Client: My target is a toxin from Novosphingobium, with this sequence: MRVLEFSRAAVADLARIWRYSSANWGAQQADCYARELRYACRQLADGRKIGRMTIAQDGMFKLRSGAHMIYYRMTTKQVTVIRVLHAKQDVDRHL

My starting design is an 82-residue minibinder: MRRRRFSKRQREIIEELRALERAILIVLGIDEREPEEALEAVVEAIGGGRRREARRILRRFARRNPDFFYADLFLEIVDKLR

Computed backbone of the complex, before any changes:
Amino acid sequence: MRVLEFSRAAVADLARIWRYSSANWGAQQADCYARELRYACRQLADGRKIGRMTIAQDGMFKLRSGAHMIYYRMTTKQVTVIRVLHAKQDVDRHL
Amino acid sequence: MRRRRFSKRQREIIEELRALERAILIVLGIDEREPEEALEAVVEAIGGGRRREARRILRRFARRNPDFFYADLFLEIVDKLR
Repeated sequence: MRVLEFSRAAVADLARIWRYSSANWGAQQADCYARELRYACRQLADGRKIGRMTIAQDGMFKLRSGAHMIYYRMTTKQVTVIRVLHAKQDVDRHL
Repeated sequence: MRRRRFSKRQREIIEELRALERAILIVLGIDEREPEEALEAVVEAIGGGRRREARRILRRFARRNPDFFYADLFLEIVDKLR
């Protein structure tokens, strides 16, 4: 199994998602949704899910979870979540 | 020093700090942990307009918890207060 790590930017993305979700649906729903995002990231590290390669950067993959897209890099030992962006954003402009 | 009620700016900063704490706890898989007492002290310092004290509390927390790699994100939020 690979180690799962989150970049500073990905943690900031998750904080923004949590704050938005909490304001719109309450803290319990925000927690639930953020945990679903983390679980999807855990599945990537465990090899239970595989994202699609992006054309924006070499070695970058993406996986959709809910309304968001998880952008990550992967080695034999590690998955690093780079960004978590809303799925309707143009990711090629933000990478 | 006298405590102040939270201004709109202070409330926004405090909300950012709490959201960041939640995100980090979730990332680390510590979903049911109570809020850190250090963050409550930071919030109290911000409410009193004591940004330097808030920074001092965060730096001490980071030194006492070397595995907590995200302390600089909290400092960035606190630094939005002028």

How does it sit on the target?

Consultant: Every structure and outcome here is a computer prediction, not a measurement. The binder lays its first helix across two target helices. Its A19, L20, A23 and I24 cover a patch formed by the target's V11, L14, A15, W18 and R19. Binder I26 lies against target A34, R35 and R38, binder V27 touches target F6, and both make backbone hydrogen bonds to R38. Binder Y70 and L73 also rest on target V11.

Salt bridges surround this patch: binder E15 pairs with target R19, binder R22 with target D31, binder D31 with target R35, and binder D72 and E76 with target R8.

Client: The first variant makes the binder substitutions I26V, V27I and E76Q, where the old residues meet the target's A34, R35, R38, F6 and R8. Does it hold on more tightly?

Consultant: Seemingly not; its predicted grip loosens. V26 keeps the same partners, and I27 adds target V11 and L14, but its backbone bond to R38 goes and Q76 lets go of R8. Those polar losses may outweigh the added packing. The starting design remains the parent, the best so far and the base for further substitutions.

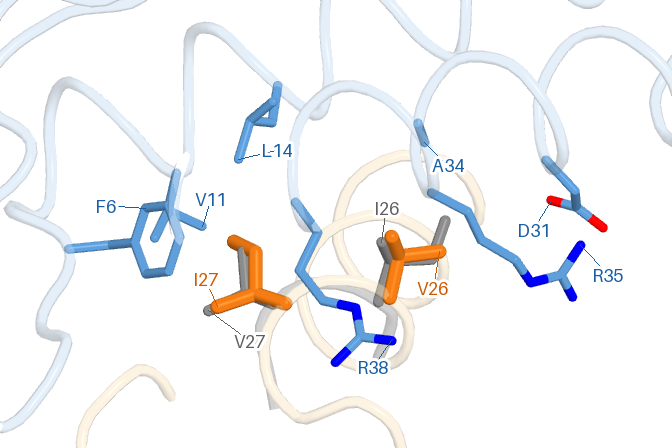
I26V and V27I near target F6, L14, A34 and R38, with old side chains gray, new ones orange and target residues blue. These views use one predicted model apiece and draw its polar contacts as dashes; the description keeps to bonds found in a majority of the models.

Client: Binder E15 and D31 pair with target R19 and R35, while Y70 touches target V11 and hydrogen-bonds to the backbone of F6. Do E15Q, D31N and Y70F leave binding intact?

Consultant: No, they severely impair predicted binding. Both salt bridges vanish, F70 has no hydroxyl for the hydrogen bond, and binder V27 loses its backbone bond to target R38. Shedding these polar links together is probably costly, though none can be singled out.

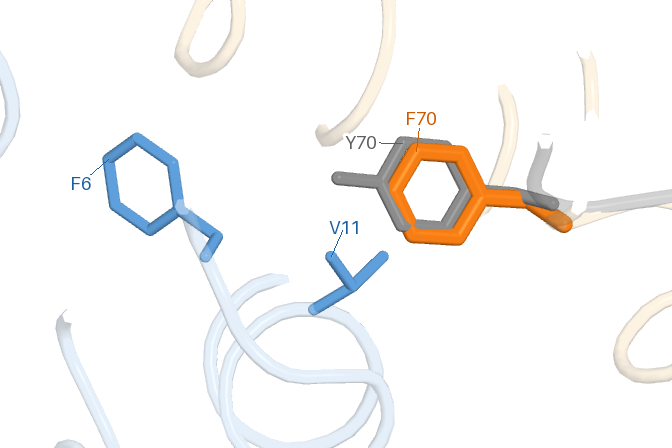
Y70F beside target F6 and V11.

Client: Binder E12 grazes target R19, A23 sits against target L14 and A15, and I24 touches target V11. Do E12Q, A23R and I24V weaken binding?

Consultant: Yes, predicted binding falls sharply, and no reliable bound arrangement emerges. My suspicion is that a long, charged arginine cannot fit the nonpolar spot occupied by alanine's methyl group.

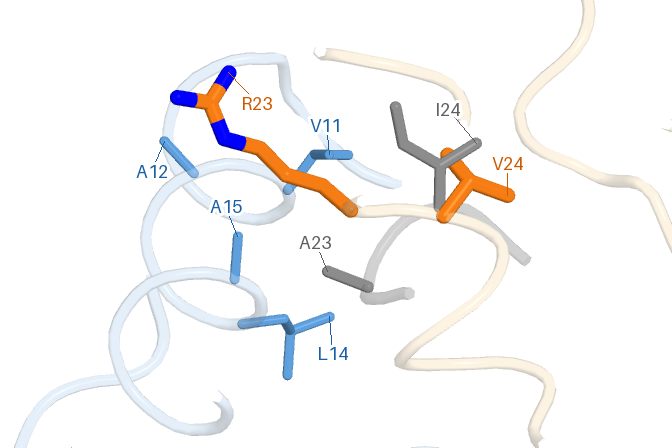
A23R and I24V with target V11, A12, L14 and A15.

Client: Binder V27 contacts target F6 and R38, while F69 has no lasting partner. What do V27L and F69K do to the interaction?

Consultant: They tighten the modelled interaction, and both pass into the new parent. L27 reaches target F6, V11 and L14, although its backbone bond to R38 is lost. K69 only brushes target E5, so fuller hydrophobic packing by leucine is a plausible explanation, but the two effects are not separated.

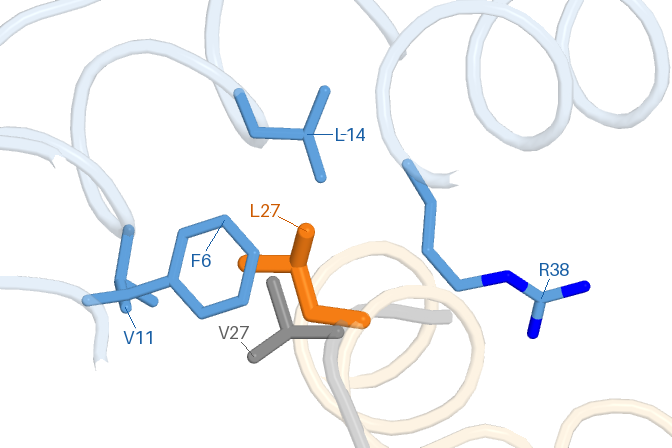
V27L among target F6, V11, L14 and R38.

Client: In this parent, A23 meets target L14 and A15, I26 meets target D31, A34, R35 and R38, and L73 meets target R8 and V11. Does the A23G, I26V, L73G variant enhance binding?

Consultant: No, it greatly reduces expected binding, and the binder cannot be placed with confidence. All three substitutions remove nonpolar surface, and the glycines may also destabilize their helices.

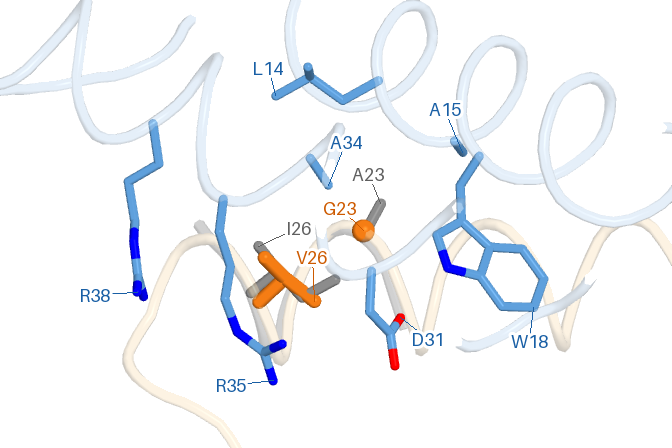
I26V and A23G near target L14, A15, A34 and R35.

Client: What about E12D with A23Y, replacing the light touch on target R19 and the methyl against target L14 and A15? Is the hold any firmer?

Consultant: Apparently not; the predicted grip is far looser, with no convincing complex. A tyrosine ring is probably too bulky where the helices approach so closely.

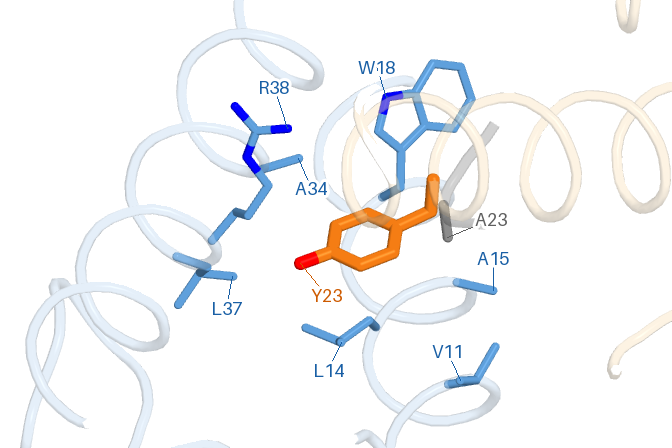
A23Y with target L14, A15, W18 and L37.

Client: Binder R22 lies on target W18 and pairs with target D31, close to the like-charged R35. K69 skims target E5, and L73 covers target R8 and V11. Does binding survive R22Q, K69S and L73V?

Consultant: No, it is predicted to suffer badly, and the binder's position becomes uncertain. Glutamine cannot keep arginine's salt bridge, and valine has less reach than leucine; either could contribute.

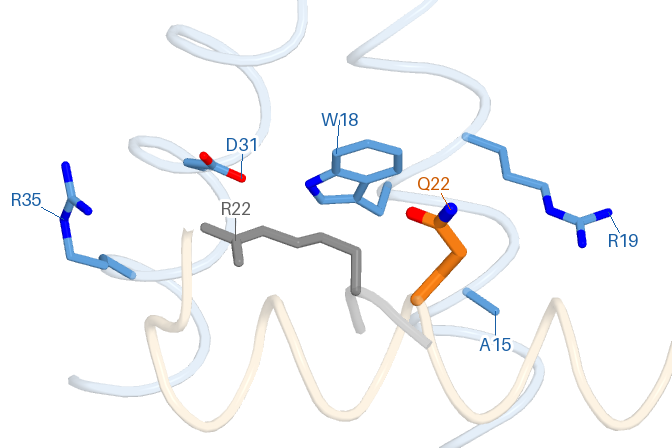
R22Q near target W18, D31 and R35.

Client: Binder I26 rests on target D31, A34 and R35, and L27 on target F6, V11 and L14. Do I26K and L27V weaken binding?

Consultant: Yes, by a large predicted margin. K26 still touches target D31 but brings a positive charge near target R35, which loses its salt bridge to binder D31. V27 shifts to target L14, A34 and R38. Charge repulsion and a smaller side chain at 27 may both hurt, despite some new contacts elsewhere.

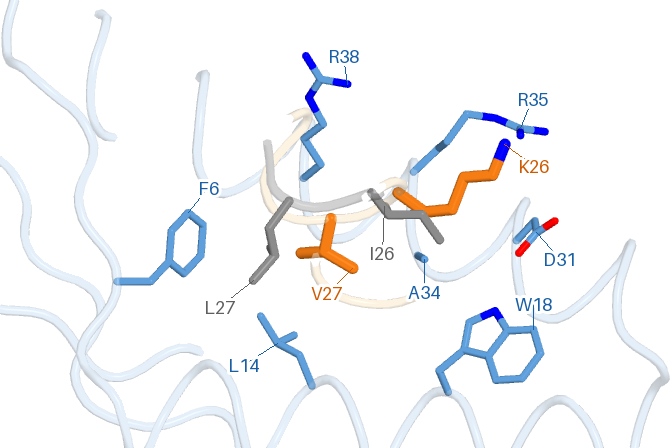
L27V and I26K among target F6, L14, D31 and R35.

Client: Binder L27 and Y70 share target V11, with L27 also on F6 and L14. What do L27R and Y70L do to the interaction?

Consultant: They loosen it drastically in the prediction, leaving no dependable pose. Burying arginine's charge among hydrophobic side chains is a likely problem, though losing the tyrosine ring may matter too.

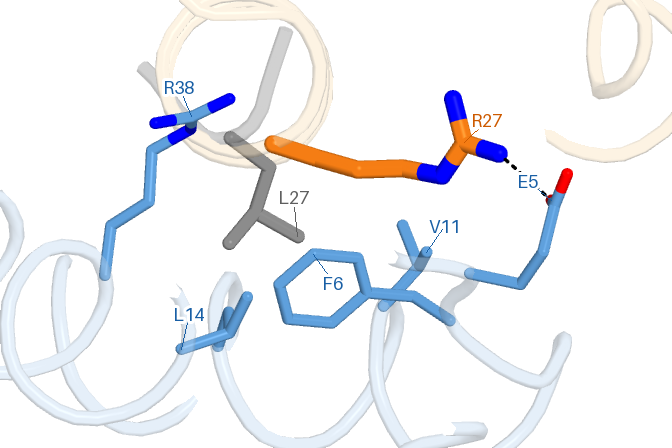
L27R beside target F6, V11 and L14.

Client: Binder E15 pairs with target R19, L27 touches target F6, V11 and L14, and L28 makes no consistent contact. Does the E15S, L27F, L28I variant enhance binding?

Consultant: Yes, it enhances predicted binding and becomes the parent. F27 spans target F6, L14, A34, L37 and R38, I28 picks up target F6, and S15 hydrogen-bonds to target R19. The ring seems to fill a hydrophobic pocket between the target's strand and helices. That may offset the salt bridges lost by binder positions 15, 16 and 31, but the gain belongs to the three substitutions together.

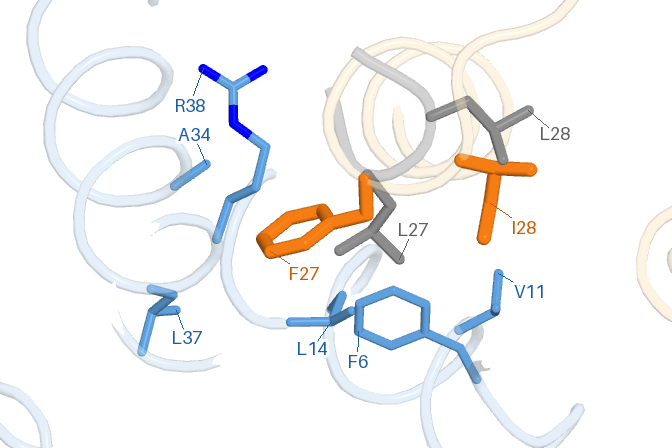
L27F and L28I with target F6, L14, A34, L37 and R38.

Client: Binder L39 and I57 have no stable target contacts, while D72 pairs with target R8. Does the L39Y, I57A, D72E variant hold on more tightly?

Consultant: Seemingly not; its computed grip slackens. E72 keeps the charge but hardly reaches target R8, and binder I24 leaves target V11. The salt bridge may depend on side-chain length, or the other substitutions may disturb the binder's own fold.

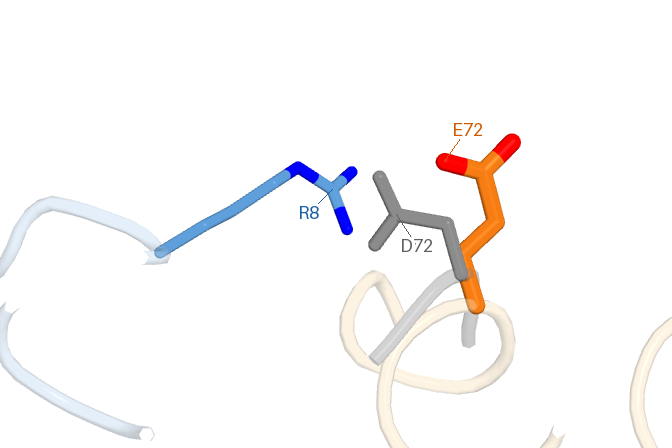
D72E beside target R8.

Client: Binder F27 occupies that pocket, K69 grazes target E5 and R8, and E76 pairs with R8. Do F27W, K69E and E76W leave binding intact?

Consultant: No, modelled binding is heavily impaired. W27 keeps target F6 and L14 but trades A34, L37 and R38 for A10 and V84. E69 gains a backbone hydrogen bond with target R8, while W76 loses the salt bridge. Tryptophan may be too large to sit as phenylalanine does, and the missing charge pair could add to the cost.

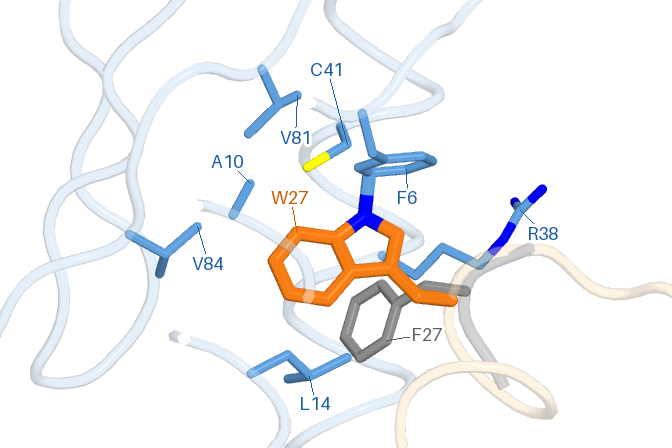
F27W among target F6, A10, L14 and V84.

Client: Binder E16 leans on target R19, and I24 on target V11. Do E16M and I24V weaken binding?

Consultant: No, predicted binding looks about the same, and the parent is kept. M16 still lies against target R19, suggesting that this contact needs no charge. V24 only skims target V11, while binder Y70 gains contact with target R8.

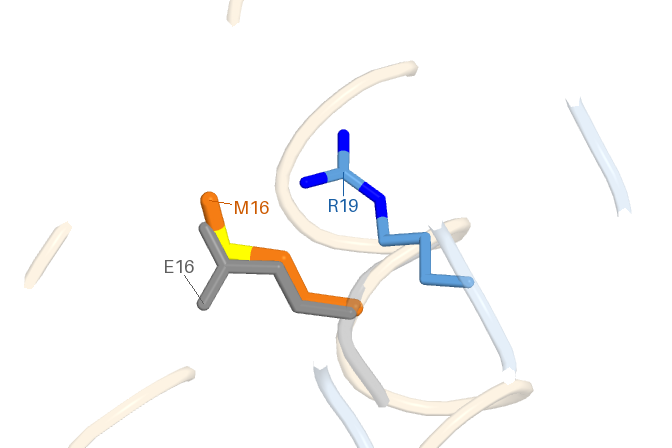
E16M beside target R19.

Client: Binder R22 engages target W18 and D31, and F27 sits in the pocket by target F6 and L14. What is the effect of R22K with F27R?

Consultant: The computed interaction is much looser, with no trustworthy placement. Lysine preserves the charge at 22, so I suspect the arginine in the hydrophobic pocket more, as with L27R.

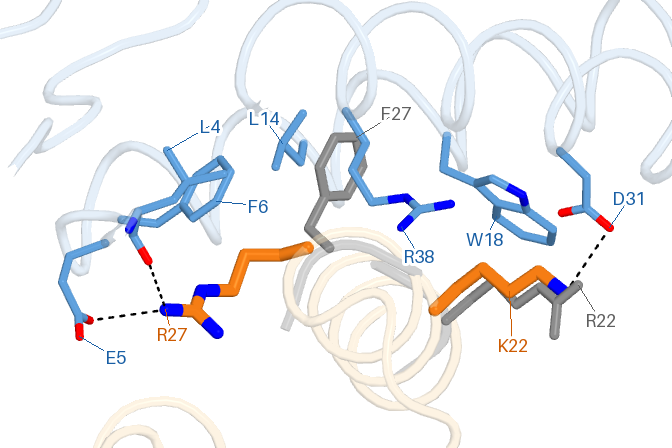
F27R and R22K near target F6, L14, W18 and D31.

Client: Binder I28 touches target F6, Y70 touches target V11, and L73 touches target R8 and V11. Does the I28L, Y70F, L73S variant enhance binding?

Consultant: No, it reduces expected binding. L28 and F70 keep their partners, and F70 adds target R8. However, S73 only brushes R8, and both it and binder I24 lose target V11. Thinner nonpolar cover over that valine is a reasonable explanation.

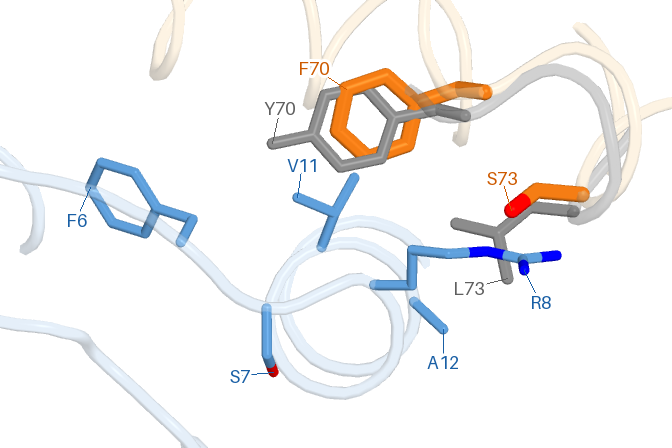
Y70F and L73S with target F6, R8 and V11.

Client: With binder F27 in the pocket and D72 paired with target R8, does changing to F27P and D72N give a tighter hold?

Consultant: It appears not; the predicted grip loosens greatly, and no clear binding mode remains. Proline probably distorts the helix and leaves the pocket unfilled, while asparagine cannot form the salt bridge.

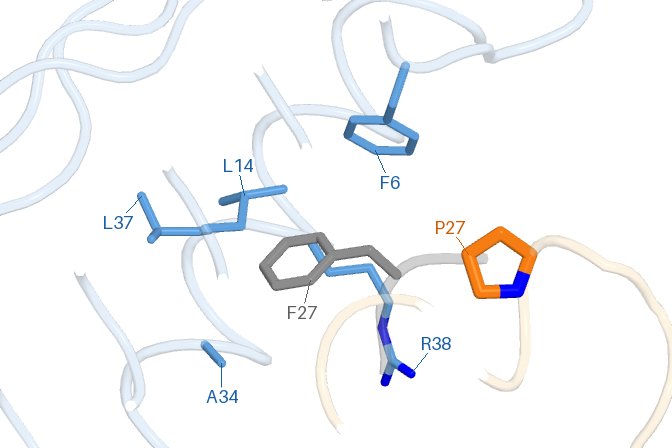
F27P, overlaid on the parent's pose, with target F6, L14, A34, L37 and R38.

Client: Binder R22 contacts target W18 and D31, and A23 contacts target L14 and A15. Do R22S and A23E preserve binding?

Consultant: No, predicted binding is far poorer, again without a credible complex. Serine is presumably too short to replace arginine's contacts, and glutamate would push a charge into a tight nonpolar space.

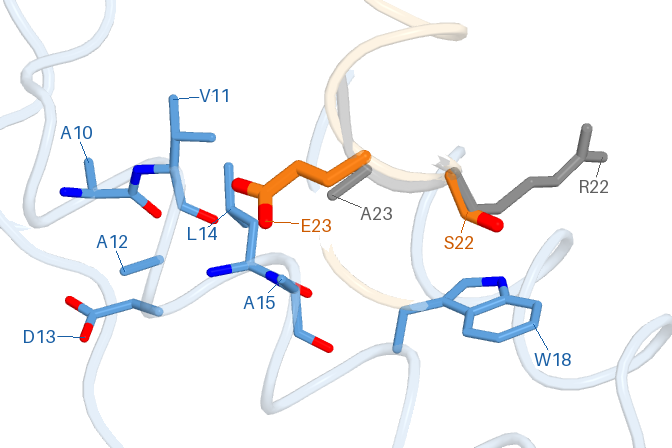
A23E and R22S, overlaid on the parent's pose, with target L14, A15 and W18.

Client: Which design comes out best overall?

Consultant: The current parent, which differs from the start by E15S, V27F, L28I and F69K. It is predicted to bind better than the starting design, with a confidently modelled interface: MRRRRFSKRQREIISELRALERAILIFIGIDEREPEEALEAVVEAIGGGRRREARRILRRFARRNPDFKYADLFLEIVDKLR

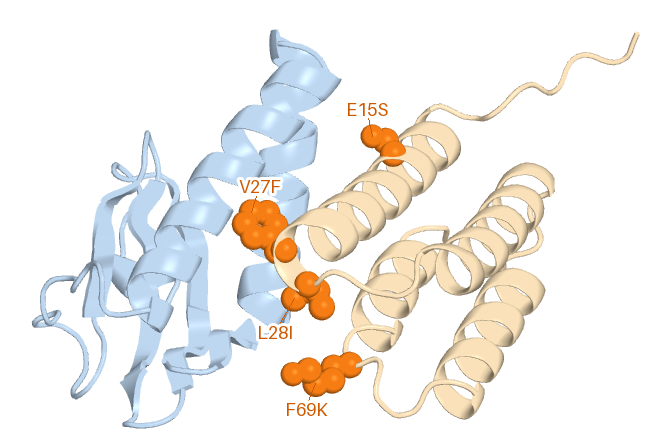
The whole final complex, with the target pale blue, the binder pale orange and side chains that differ from the start as orange spheres.

Client: So what does this target want from a binder?

Consultant: The predictions favor a closely fitting hydrophobic helix face with charged partners around it. On the binder, they favor phenylalanine at 27 for the pocket lined by target F6, L14, A34, L37 and R38, alanine at 23 against target L14 and A15, and aliphatic side chains at 26, 28 and 73. They also favor keeping R22 against target W18 and D31, and D72 and E76 beside target R8. Binder positions 15, 16 and 24 appear more tolerant.

They disfavor arginine, proline or tryptophan at 27, bulk, charge or glycine at 23, lysine at 26, smaller residues at 73, and neutralizing charged contacts without a compensating gain. Every variant combines substitutions, so these preferences are inferences, best supported at positions 23 and 27.